# Fitting a minibinder to the end of an isomerase chain

A phenylalanine closes the chain of N-(5'-phosphoribosyl)anthranilate isomerase from Flexistipes, an enzyme of tryptophan biosynthesis. Its ring lies just past a helix bearing both hydrophobic and positively charged side chains, the site addressed here by a 63-residue minibinder. All structures and outcomes below are computed, with effects on binding inferred from modelled complexes instead of measured.

Target sequence: MFVKICGMKTDEQIRYAASLNYSMIGVVLHNGSKRFVCIEKAKELAKCAKETGIKSAAVGLTYDEVQNVAEYFDYIQIYEPVKTKFPTIFATSEEPADNIKYEYLLYDMSRGSGAFENFKSWIEKYRETIILAGGLNANNVARIIRRYRPFGVDVSSGVEDKTGEKNFDKMRKFILQTMF

Starting binder: DFVEKLILLIKLIRKTKKLSDDEKELYVQKVEKIYKRYEDGEDGGEDPEKEVEKMLKFIKKLN

The predicted pose of the binder on its target:
């Protein structure tokens, strides 16, 4: 199972995710996010990811938000349906148009209708490249994997404390649930 | 940490070339059952930590 963890803010978080065999970390460049980091910090975190061998993504809504750091990351992750020179994770809350190029499709279930039955049929079409995101945690991820058999899963708030800080116990429990 | 031991154990089970895919799935299901007993705190037999250590030793010898 491909397992992405998003909203990394520190080298320690990245090193620990790498030690647990998470597949990719995400760093958020969208200024409106609680998980936003500035360009200089994003470059530092990308360097840390490279040193550990874990894959990295620069995350934003638009290409403009990530373009100035994209060269330091393995991927960009954006909602904007634009062609770029960088390997792309296309984030969406609905079925993508056929003409969009990407390496992975990230479906954000928290921004969609919220009901799995509403999008169950179209998700199966993209099973080999789809990363399921939004509202995942250690209590639900195993069921979601068994139900949809996606390429991967993504987690952010589901491994954080109420303060918004990454919780290492939750990170261990989440990845363990993806391995059964 | 016990959860970290379980993560390592499953990784080693899936990595080995000495087990069939069906055998790997049976061992992973056993690890899942051990974890559920550990989380519930129920006394269902052998100590979960001792079971995991026995499995770790066995799987490491296969690699």
């Amino acid at each position: 199972m491909f397992v992405k963890i998003c909203g990394m803010k520190t080298d320690e978080q990245i090193r620990y995710a790498a030690s647990l065999n998470y597949s990719m970390i995400g760093v958020v460049l969208h200024n409106g996010s609680k998980r936003f980091v500035c360009i200089e910090k994003a470059k530092e975190l990308a360097k840390c990811a490279k040193e550990t061998g874990i894959k990295s993504a620069a995350v934003g809504l638009t290409y403009d938000e990530v373009q100035n750091v994209a060269e330091y990351f393995d991927y960009i992750q954006i909602y904007e349906p634009v062609k770029t020179k960088f390997p792309t994770i296309f984030a969406t809350s609905e079925e993508p148009a056929d003409n969009i190029k990407y390496e992975y499709l990230l479906y954000d279930m928290s921004r969609g209708s919220g009901a799995f039955e509403n999008f169950k049929s179209w998700i199966e079409k993209y099973r080999e490249t789809i990363i399921l995101a939004g509202g995942l945690n250690a209590n639900n991820v195993a069921r979601i994997i068994r139900r949809y058999r996606p390429f991967g899963v993504d987690v952010s708030s589901g491994v954080e404390d109420k303060t918004g800080e990454k919780n290492f116990d939750k990170m261990r429990k989440f990845i363990l649930q993806t391995m059964f | 940490d016990f959860v970290e031991k379980l993560i390592l154990l499953i990784k080693l089970i899936r990595k080995t070339k000495k087990l069939s895919d069906d055998e790997k799935e049976l061992y992973v299901q056993k690890v899942e059952k051990i974890y559920k007993r550990y989380e519930d705190g129920e006394d269902g037999g052998e100590d979960p930590e001792k079971e995991v250590e026995k499995m770790l030793k066995f799987i490491k010898k296969l690699n």

In the starting model, the binder's first helix lies against target Arg172, Ile175, Leu176 and Met179, while its second covers Leu176 and the terminal Phe180. Each mutant is built on, and compared with, the current lead, meaning the best design so far. Mutations always refer to the binder.

## The helix faces around target Phe180

What happens with Val31 to Phe and Tyr35 to Gln, both in helix 2?

Prediction: The mutant is much less likely to bind. Tyr35 rests on target Leu176 and Phe180 in the starting design, while Val31 only grazes Phe180. The model cannot place the mutant reliably. Losing one ring and crowding in another could each be responsible, so the starting design stays.

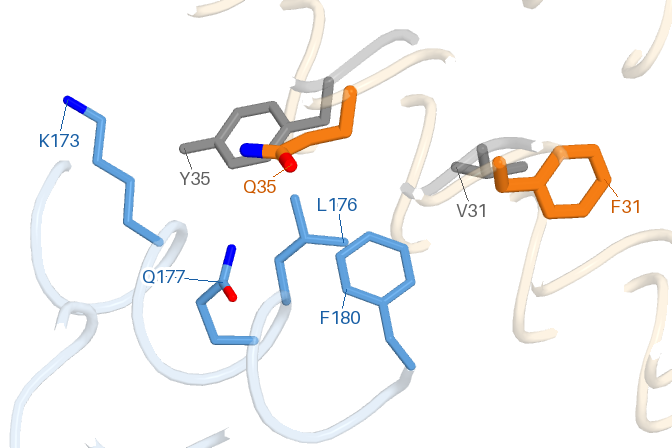
Tyr35 to Gln and Val31 to Phe near target Leu176 and Phe180, with old side chains gray, new ones orange and target residues blue. These views use one predicted model apiece and draw its polar contacts as dashes; the text counts only contacts that most of the models share.

How about Ile10 to Val in helix 1 with Glu32 to Lys in helix 2?

Prediction: Binding becomes more likely, and this mutant becomes the current lead. The smaller Val10 still touches target Met179 and Phe180. Lys32 also stays against Phe180, but replaces a salt bridge to target Arg146 with a nearby like charge, normally a penalty. Binder Arg14 gains a hydrogen bond to the Phe180 backbone, while Val3 loses target Leu176. The new bond may help, though neither mutation can be credited alone.

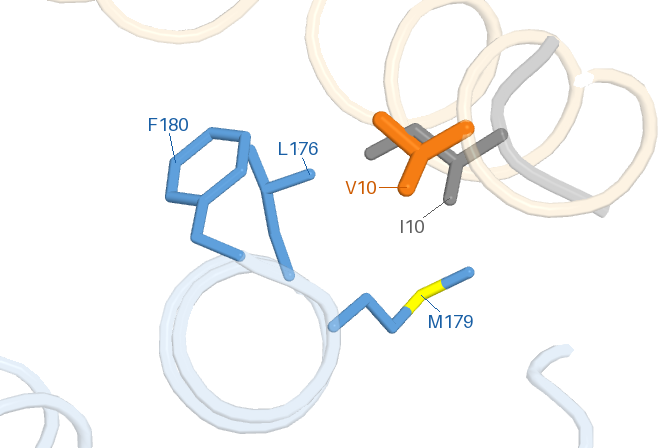
Ile10 to Val beside target Leu176, Met179 and Phe180.

## Along the target helix from Arg172 to Met179

What do Phe2 to Ile and Val3 to Thr do at the start of helix 1?

Prediction: They make binding far less likely. Position 2 has no consistent target contact with either side chain, and Thr3 meets target Arg172 just as valine does. The contacts do not explain the drop. Both new residues are poor partners for this lead when introduced together, and it stays unchanged.

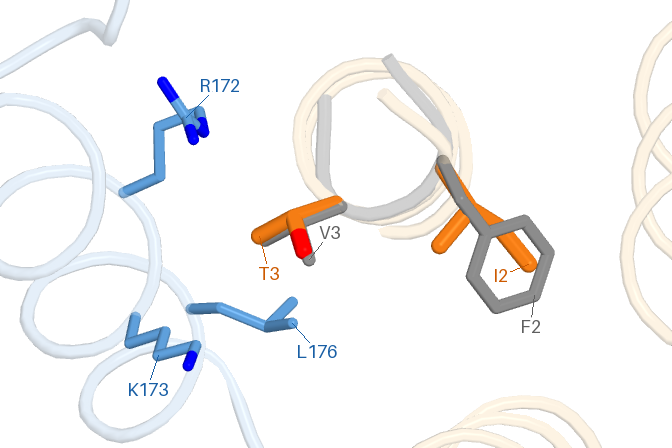
Val3 to Thr and Phe2 to Ile near target Arg172, Lys173 and Leu176.

Can helix 2 take Val28 to Ile together with Tyr35 to Lys?

Prediction: The chance of binding falls steeply. In the current lead, both positions touch target Phe180, and Tyr35 also covers Leu176. No dependable complex emerges for the mutant. A flexible, charged lysine is plausibly a poor substitute for a flat ring on this hydrophobic surface, although the larger Ile28 may contribute.

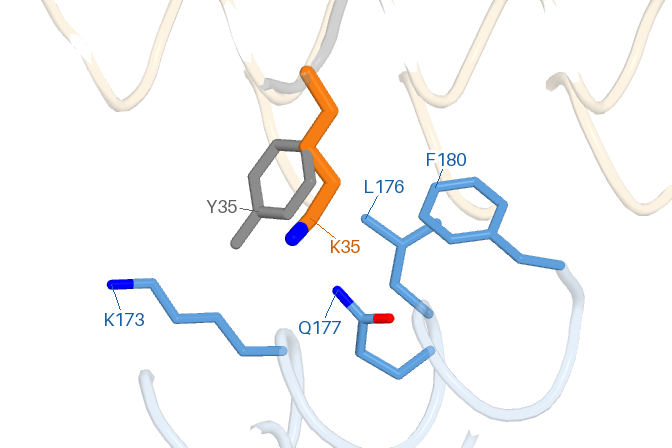
Tyr35 to Lys near target Leu176 and Phe180, with the mutant overlaid on the earlier design's pose.

What about Ile7 to Val in helix 1 with Tyr35 to Arg?

Prediction: This pair is much less likely to bind. Ile7 normally nestles among target Arg172, Ile175, Leu176 and Met179, so the mutant alters central contacts on both binder helices, and its position on the target becomes uncertain. Valine offers less hydrophobic surface, while arginine brings positive charge near target Lys173. Either could hurt.

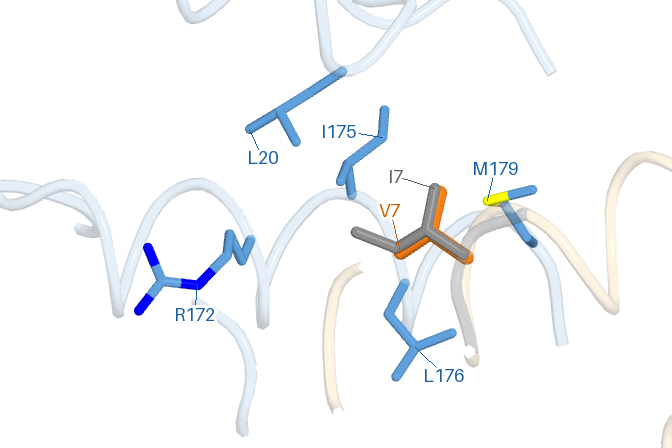
Ile7 to Val among target Arg172, Ile175, Leu176 and Met179, with the mutant overlaid on the earlier design's pose.

And if Ile7 to Val comes with Glu4 to Val instead?

Prediction: Again, the model finds binding far less likely. Val7 keeps target Leu176 and Met179 but no longer reaches Arg172 or Ile175. Val4 gives up glutamate's hydrogen bond to target Tyr16 and its contact with Arg172, merely brushing Ser19 and Leu20. Binder Asp1 trades its Arg172 salt bridge for a hydrogen bond to Tyr16. The start of the helix appears to lose its hold on the arginine.

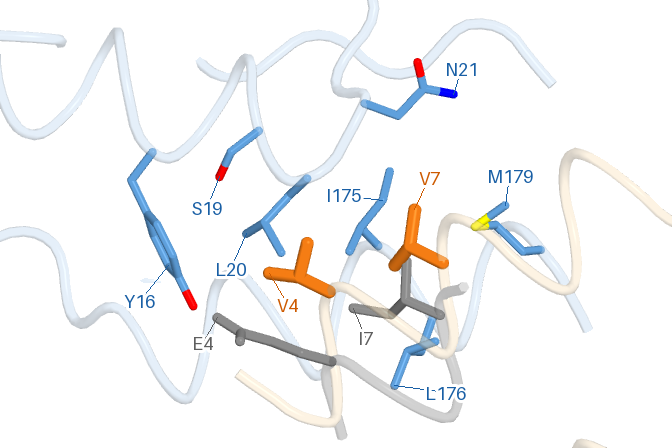
Ile7 to Val and Glu4 to Val near target Tyr16, Leu20, Ile175 and Met179.

How does helix 1 respond to Glu4 to Asp and Leu6 to Ser?

Prediction: The likelihood of binding drops sharply. The shorter Asp4 forms a salt bridge with target Arg172 but loses the hydrogen bond to Tyr16. Ser6 hardly reaches target Leu176, which leucine covers, and binder Ile7 slips off Ile175. The added salt bridge apparently cannot make up for these losses.

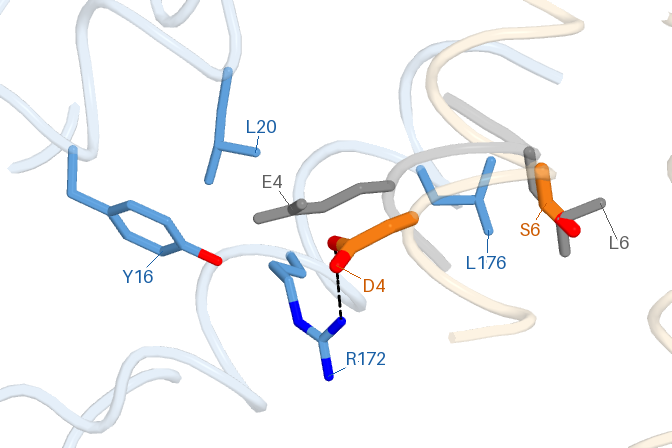
Glu4 to Asp and Leu6 to Ser near target Tyr16, Arg172 and Leu176.

What follows from Leu6 to Tyr and Val10 to Phe, a helical turn apart?

Prediction: The mutant is far less likely to bind. In the current lead, Leu6 meets target Leu176, and Val10 meets Met179 and Phe180. With rings at both positions, the model settles on no trustworthy arrangement. Crowding is a reasonable guess, since aromatic side chains need more room than those they replace.

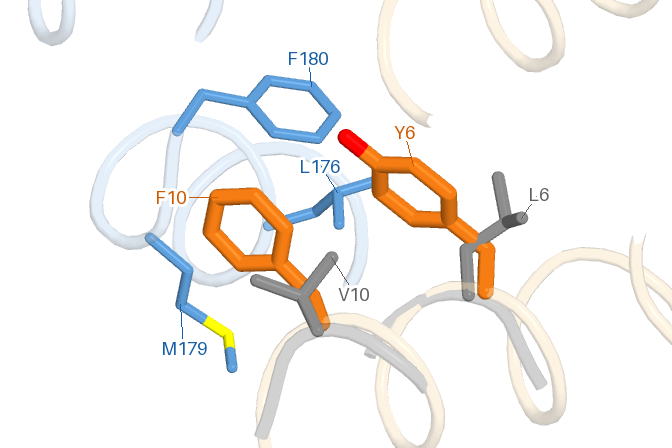
Val10 to Phe and Leu6 to Tyr near target Leu176, Met179 and Phe180, with the mutant overlaid on the earlier design's pose.

## Target Arg146, Lys173 and the surface between the binder helices

How do Lys32 to Arg and Glu39 to Trp fare in helix 2?

Prediction: Binding is much less likely. Arg32 keeps target Phe180 and no longer holds its charge close to Arg146. Trp39 lies against target Lys173, which glutamate only skims, and binder Val31 moves onto Phe180. These contacts look harmless and leave the result unexplained, although removing an acid near a target lysine could be costly.

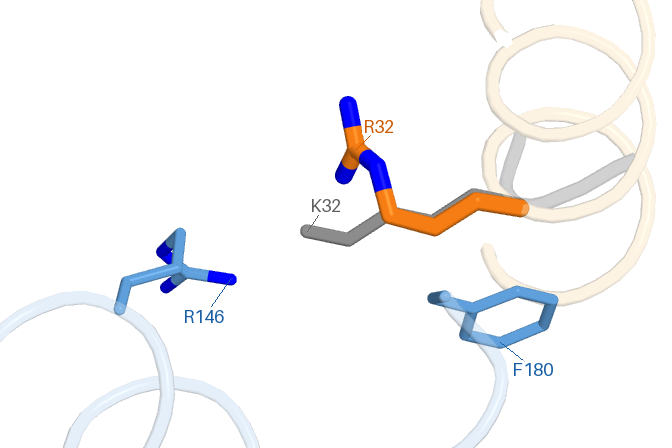
Lys32 to Arg beside target Arg146 and Phe180.

What is the effect of Val3 to Trp with Tyr35 to Leu?

Prediction: The model rates this mutant far less likely to bind. Trp3 retains target Arg172 and adds Leu176, but Leu35 loses Phe180 and scarcely meets Leu176. Helix 1 also shifts: binder Asp1 leaves Arg172, and Glu4 moves its hydrogen bond from target Tyr16 to Ser19. Though hydrophobic, leucine seems unable to span the surface that tyrosine covers.

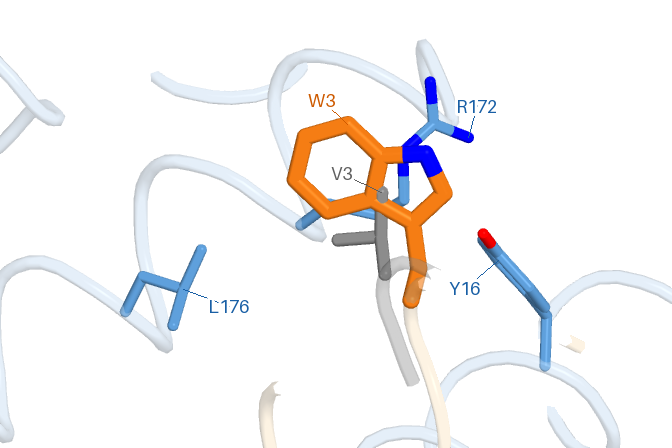
Val3 to Trp near target Tyr16, Arg172 and Leu176, with the old binder overlaid on the new pose.

Where do Leu6 to Gln and Lys32 to Ala leave the design?

Prediction: They leave it much less likely to bind. Gln6 still touches target Leu176 and Ala32 still touches Phe180, while binder Lys11 loses its hydrogen bond to target Asn21. Touching need not mean suiting: a polar amide is probably a poor neighbor for Leu176, and alanine offers the ring little surface.

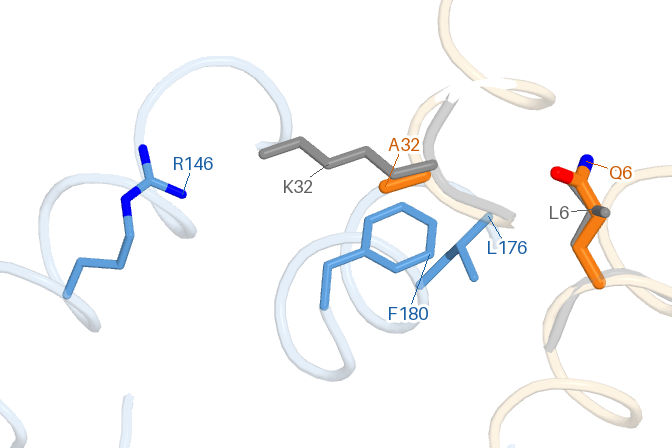
Lys32 to Ala and Leu6 to Gln near target Arg146, Leu176 and Phe180.

What about two conservative mutations, Val10 to Leu and Tyr35 to Phe?

Prediction: Binding is less likely, though the drop is not drastic. Leu10 keeps target Met179 and Phe180, and Phe35 keeps Leu176 and Phe180. Binder Lys11 again loses its hydrogen bond to Asn21. Retaining a ring may limit the damage, but the cost could come from either the missing hydroxyl or the larger Leu10.

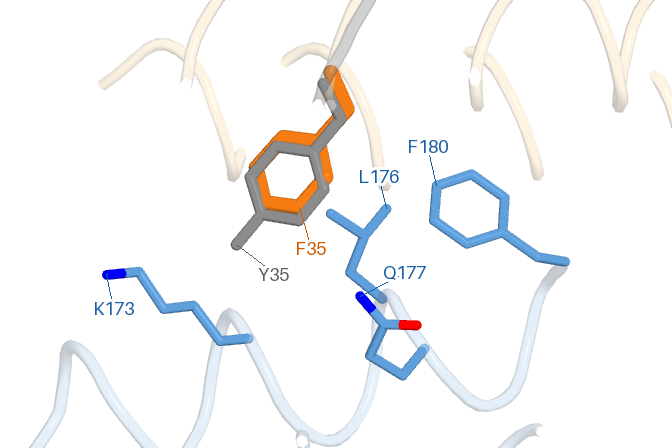
Tyr35 to Phe among target Lys173, Leu176, Gln177 and Phe180.

## Helix 1 from target Arg172 to Asn21

What comes of Asp1 to Asn, at the binder's tip, and Lys11 to Arg in helix 1?

Prediction: This mutant is more likely to bind and takes over as the current lead. Asn1 stays against target Arg172, with a hydrogen bond replacing the salt bridge. Arg11 loses lysine's hydrogen bond to target Asn21 but lies against both Asn21 and Met179, while binder Val10 lets go of Phe180. Arginine's broader reach may help, though the two mutations are not tested separately.

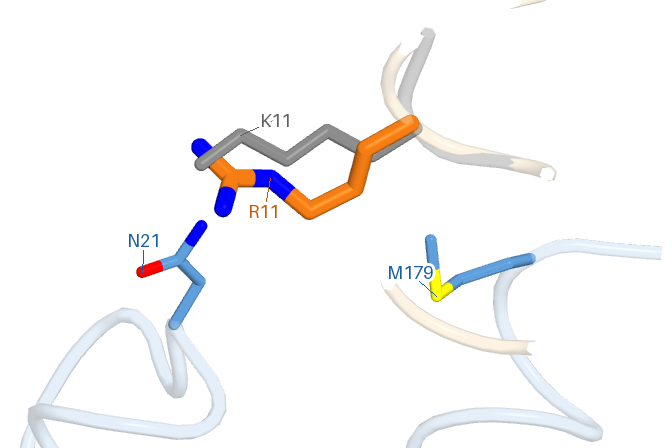
Lys11 to Arg beside target Asn21 and Met179.

How does the new lead take Glu4 to Phe and Ile7 to Tyr?

Prediction: Its chance of binding falls a long way. Glu4 normally hydrogen-bonds to target Tyr16, and Ile7 fits among Arg172, Ile175, Leu176 and Met179. The mutant has no reliable modelled placement. Phenylalanine cannot make that side-chain hydrogen bond, and tyrosine may be too bulky for the isoleucine's space.

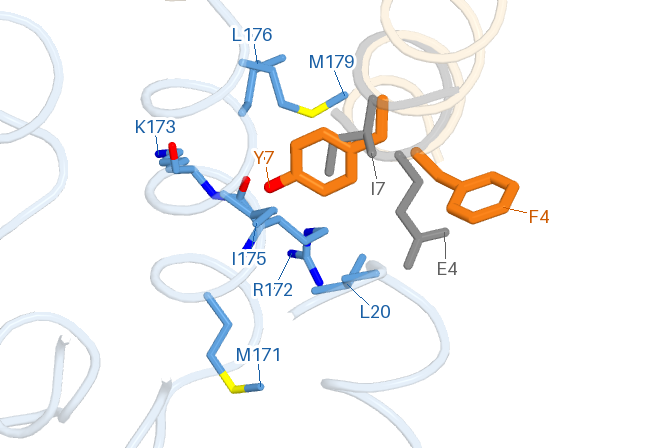
Ile7 to Tyr and Glu4 to Phe near target Leu20, Arg172, Ile175 and Met179, with the mutant overlaid on the earlier design's pose.

What if Arg11 to Leu and Arg14 to Met remove two charges from helix 1?

Prediction: Binding is about as likely as before, and the current lead stays. Leu11 preserves the contacts with target Asn21 and Met179. Met14 loses arginine's hydrogen bonds to the Met179 and Phe180 backbone and finds no lasting partner. Binder Glu4 settles against target Tyr16, and Val31 against Phe180. Those backbone bonds therefore look dispensable, or at least replaceable.

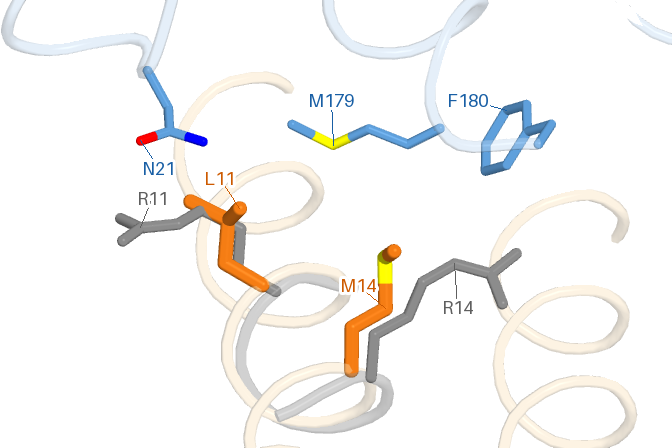
Arg11 to Leu and Arg14 to Met near target Asn21, Met179 and Phe180.

## Around target Leu176

How does Val28 to Leu combine with Tyr35 to Phe?

Prediction: The pair makes binding less likely. Leu28 only brushes target Phe180, and Phe35 leaves that ring, lying against Lys173 and Leu176. Binder Val10 and Val31 pick up Phe180, while Arg11 loses target Asn21. The terminal ring seems less well served by its new neighbors.

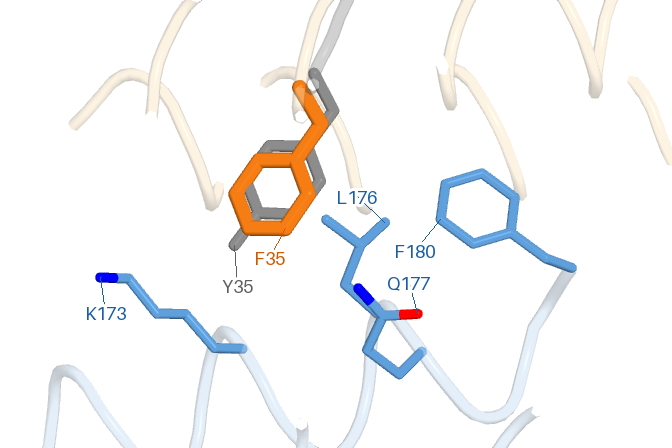
Tyr35 to Phe near target Lys173, Leu176 and Phe180.

What do Ile7 to Leu and Val31 to Ala bring?

Prediction: A large fall in the likelihood of binding. Leu7 holds target Ile175 and Leu176 but loses Arg172 and Met179. Ala31, like valine, only skims Phe180. Since leucine and isoleucine are isomers, the lost contacts suggest that branching matters here, although Ala31 could also weaken the binder's own packing.

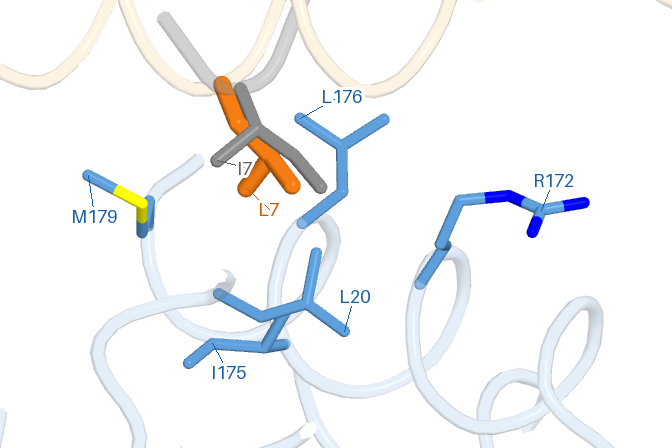
Ile7 to Leu among target Arg172, Ile175, Leu176 and Met179.

And what of Leu6 to Asn alongside Tyr35 to Phe?

Prediction: This mutant is far less likely to bind. Asn6 remains against target Leu176, and Phe35 against Leu176 and Phe180. Binder Val3 gains target Lys173, and Val10 regains Phe180. The other Phe35 mutants suffer less, which suggests that the polar Asn6 adds a penalty beside Leu176.

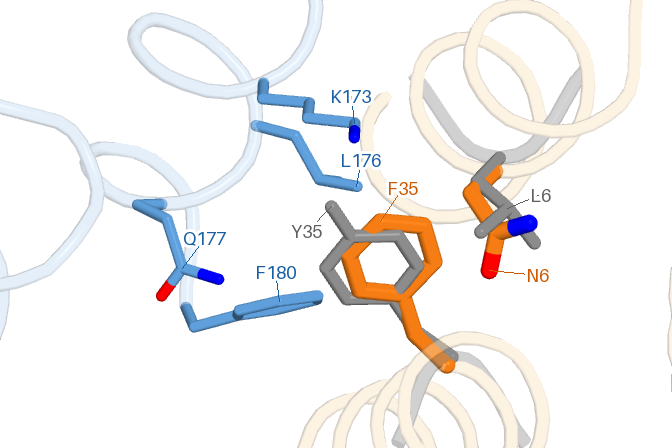
Tyr35 to Phe and Leu6 to Asn near target Lys173, Leu176 and Phe180.

## What the target asks of a binder

The best design overall carries Asp1 to Asn, Ile10 to Val, Lys11 to Arg and Glu32 to Lys. Its complex is modelled with confidence, and it is predicted to be more likely to bind than the starting design.

Final binder: NFVEKLILLVRLIRKTKKLSDDEKELYVQKVKKIYKRYEDGEDGGEDPEKEVEKMLKFIKKLN

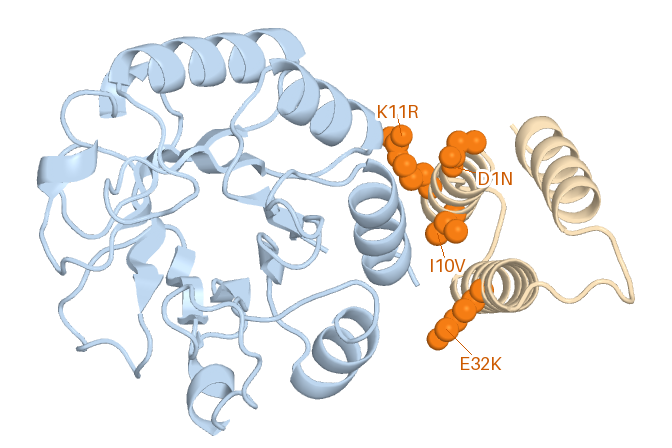
The whole final complex, with the target pale blue, the binder pale orange and side chains that differ from the start as orange spheres.

Because mutations come in pairs, preferences at single positions remain inferences. The predictions favor a closely fitted hydrophobic center: binder Ile7 among target Arg172, Ile175, Leu176 and Met179, Leu6 on Leu176, and Tyr35 across Leu176 and Phe180. Every mutant altering one of these fares worse, with phenylalanine the least damaging substitute at 35. Compact valines suit binder positions 3, 10 and 28.

At the rim, the predictions favor binder Glu4 hydrogen-bonding to target Tyr16, Asn1 hydrogen-bonding to Arg172, Lys32 against Phe180 and Glu39 forming a salt bridge with Lys173. Position 11 accepts arginine or leucine against target Asn21 and Met179, and Arg14 appears negotiable. They argue against polar side chains at binder position 6, nonaromatic ones at 35, reshaping Ile7, and adding bulky rings to helix 1's contact face, even when a change brings new contacts.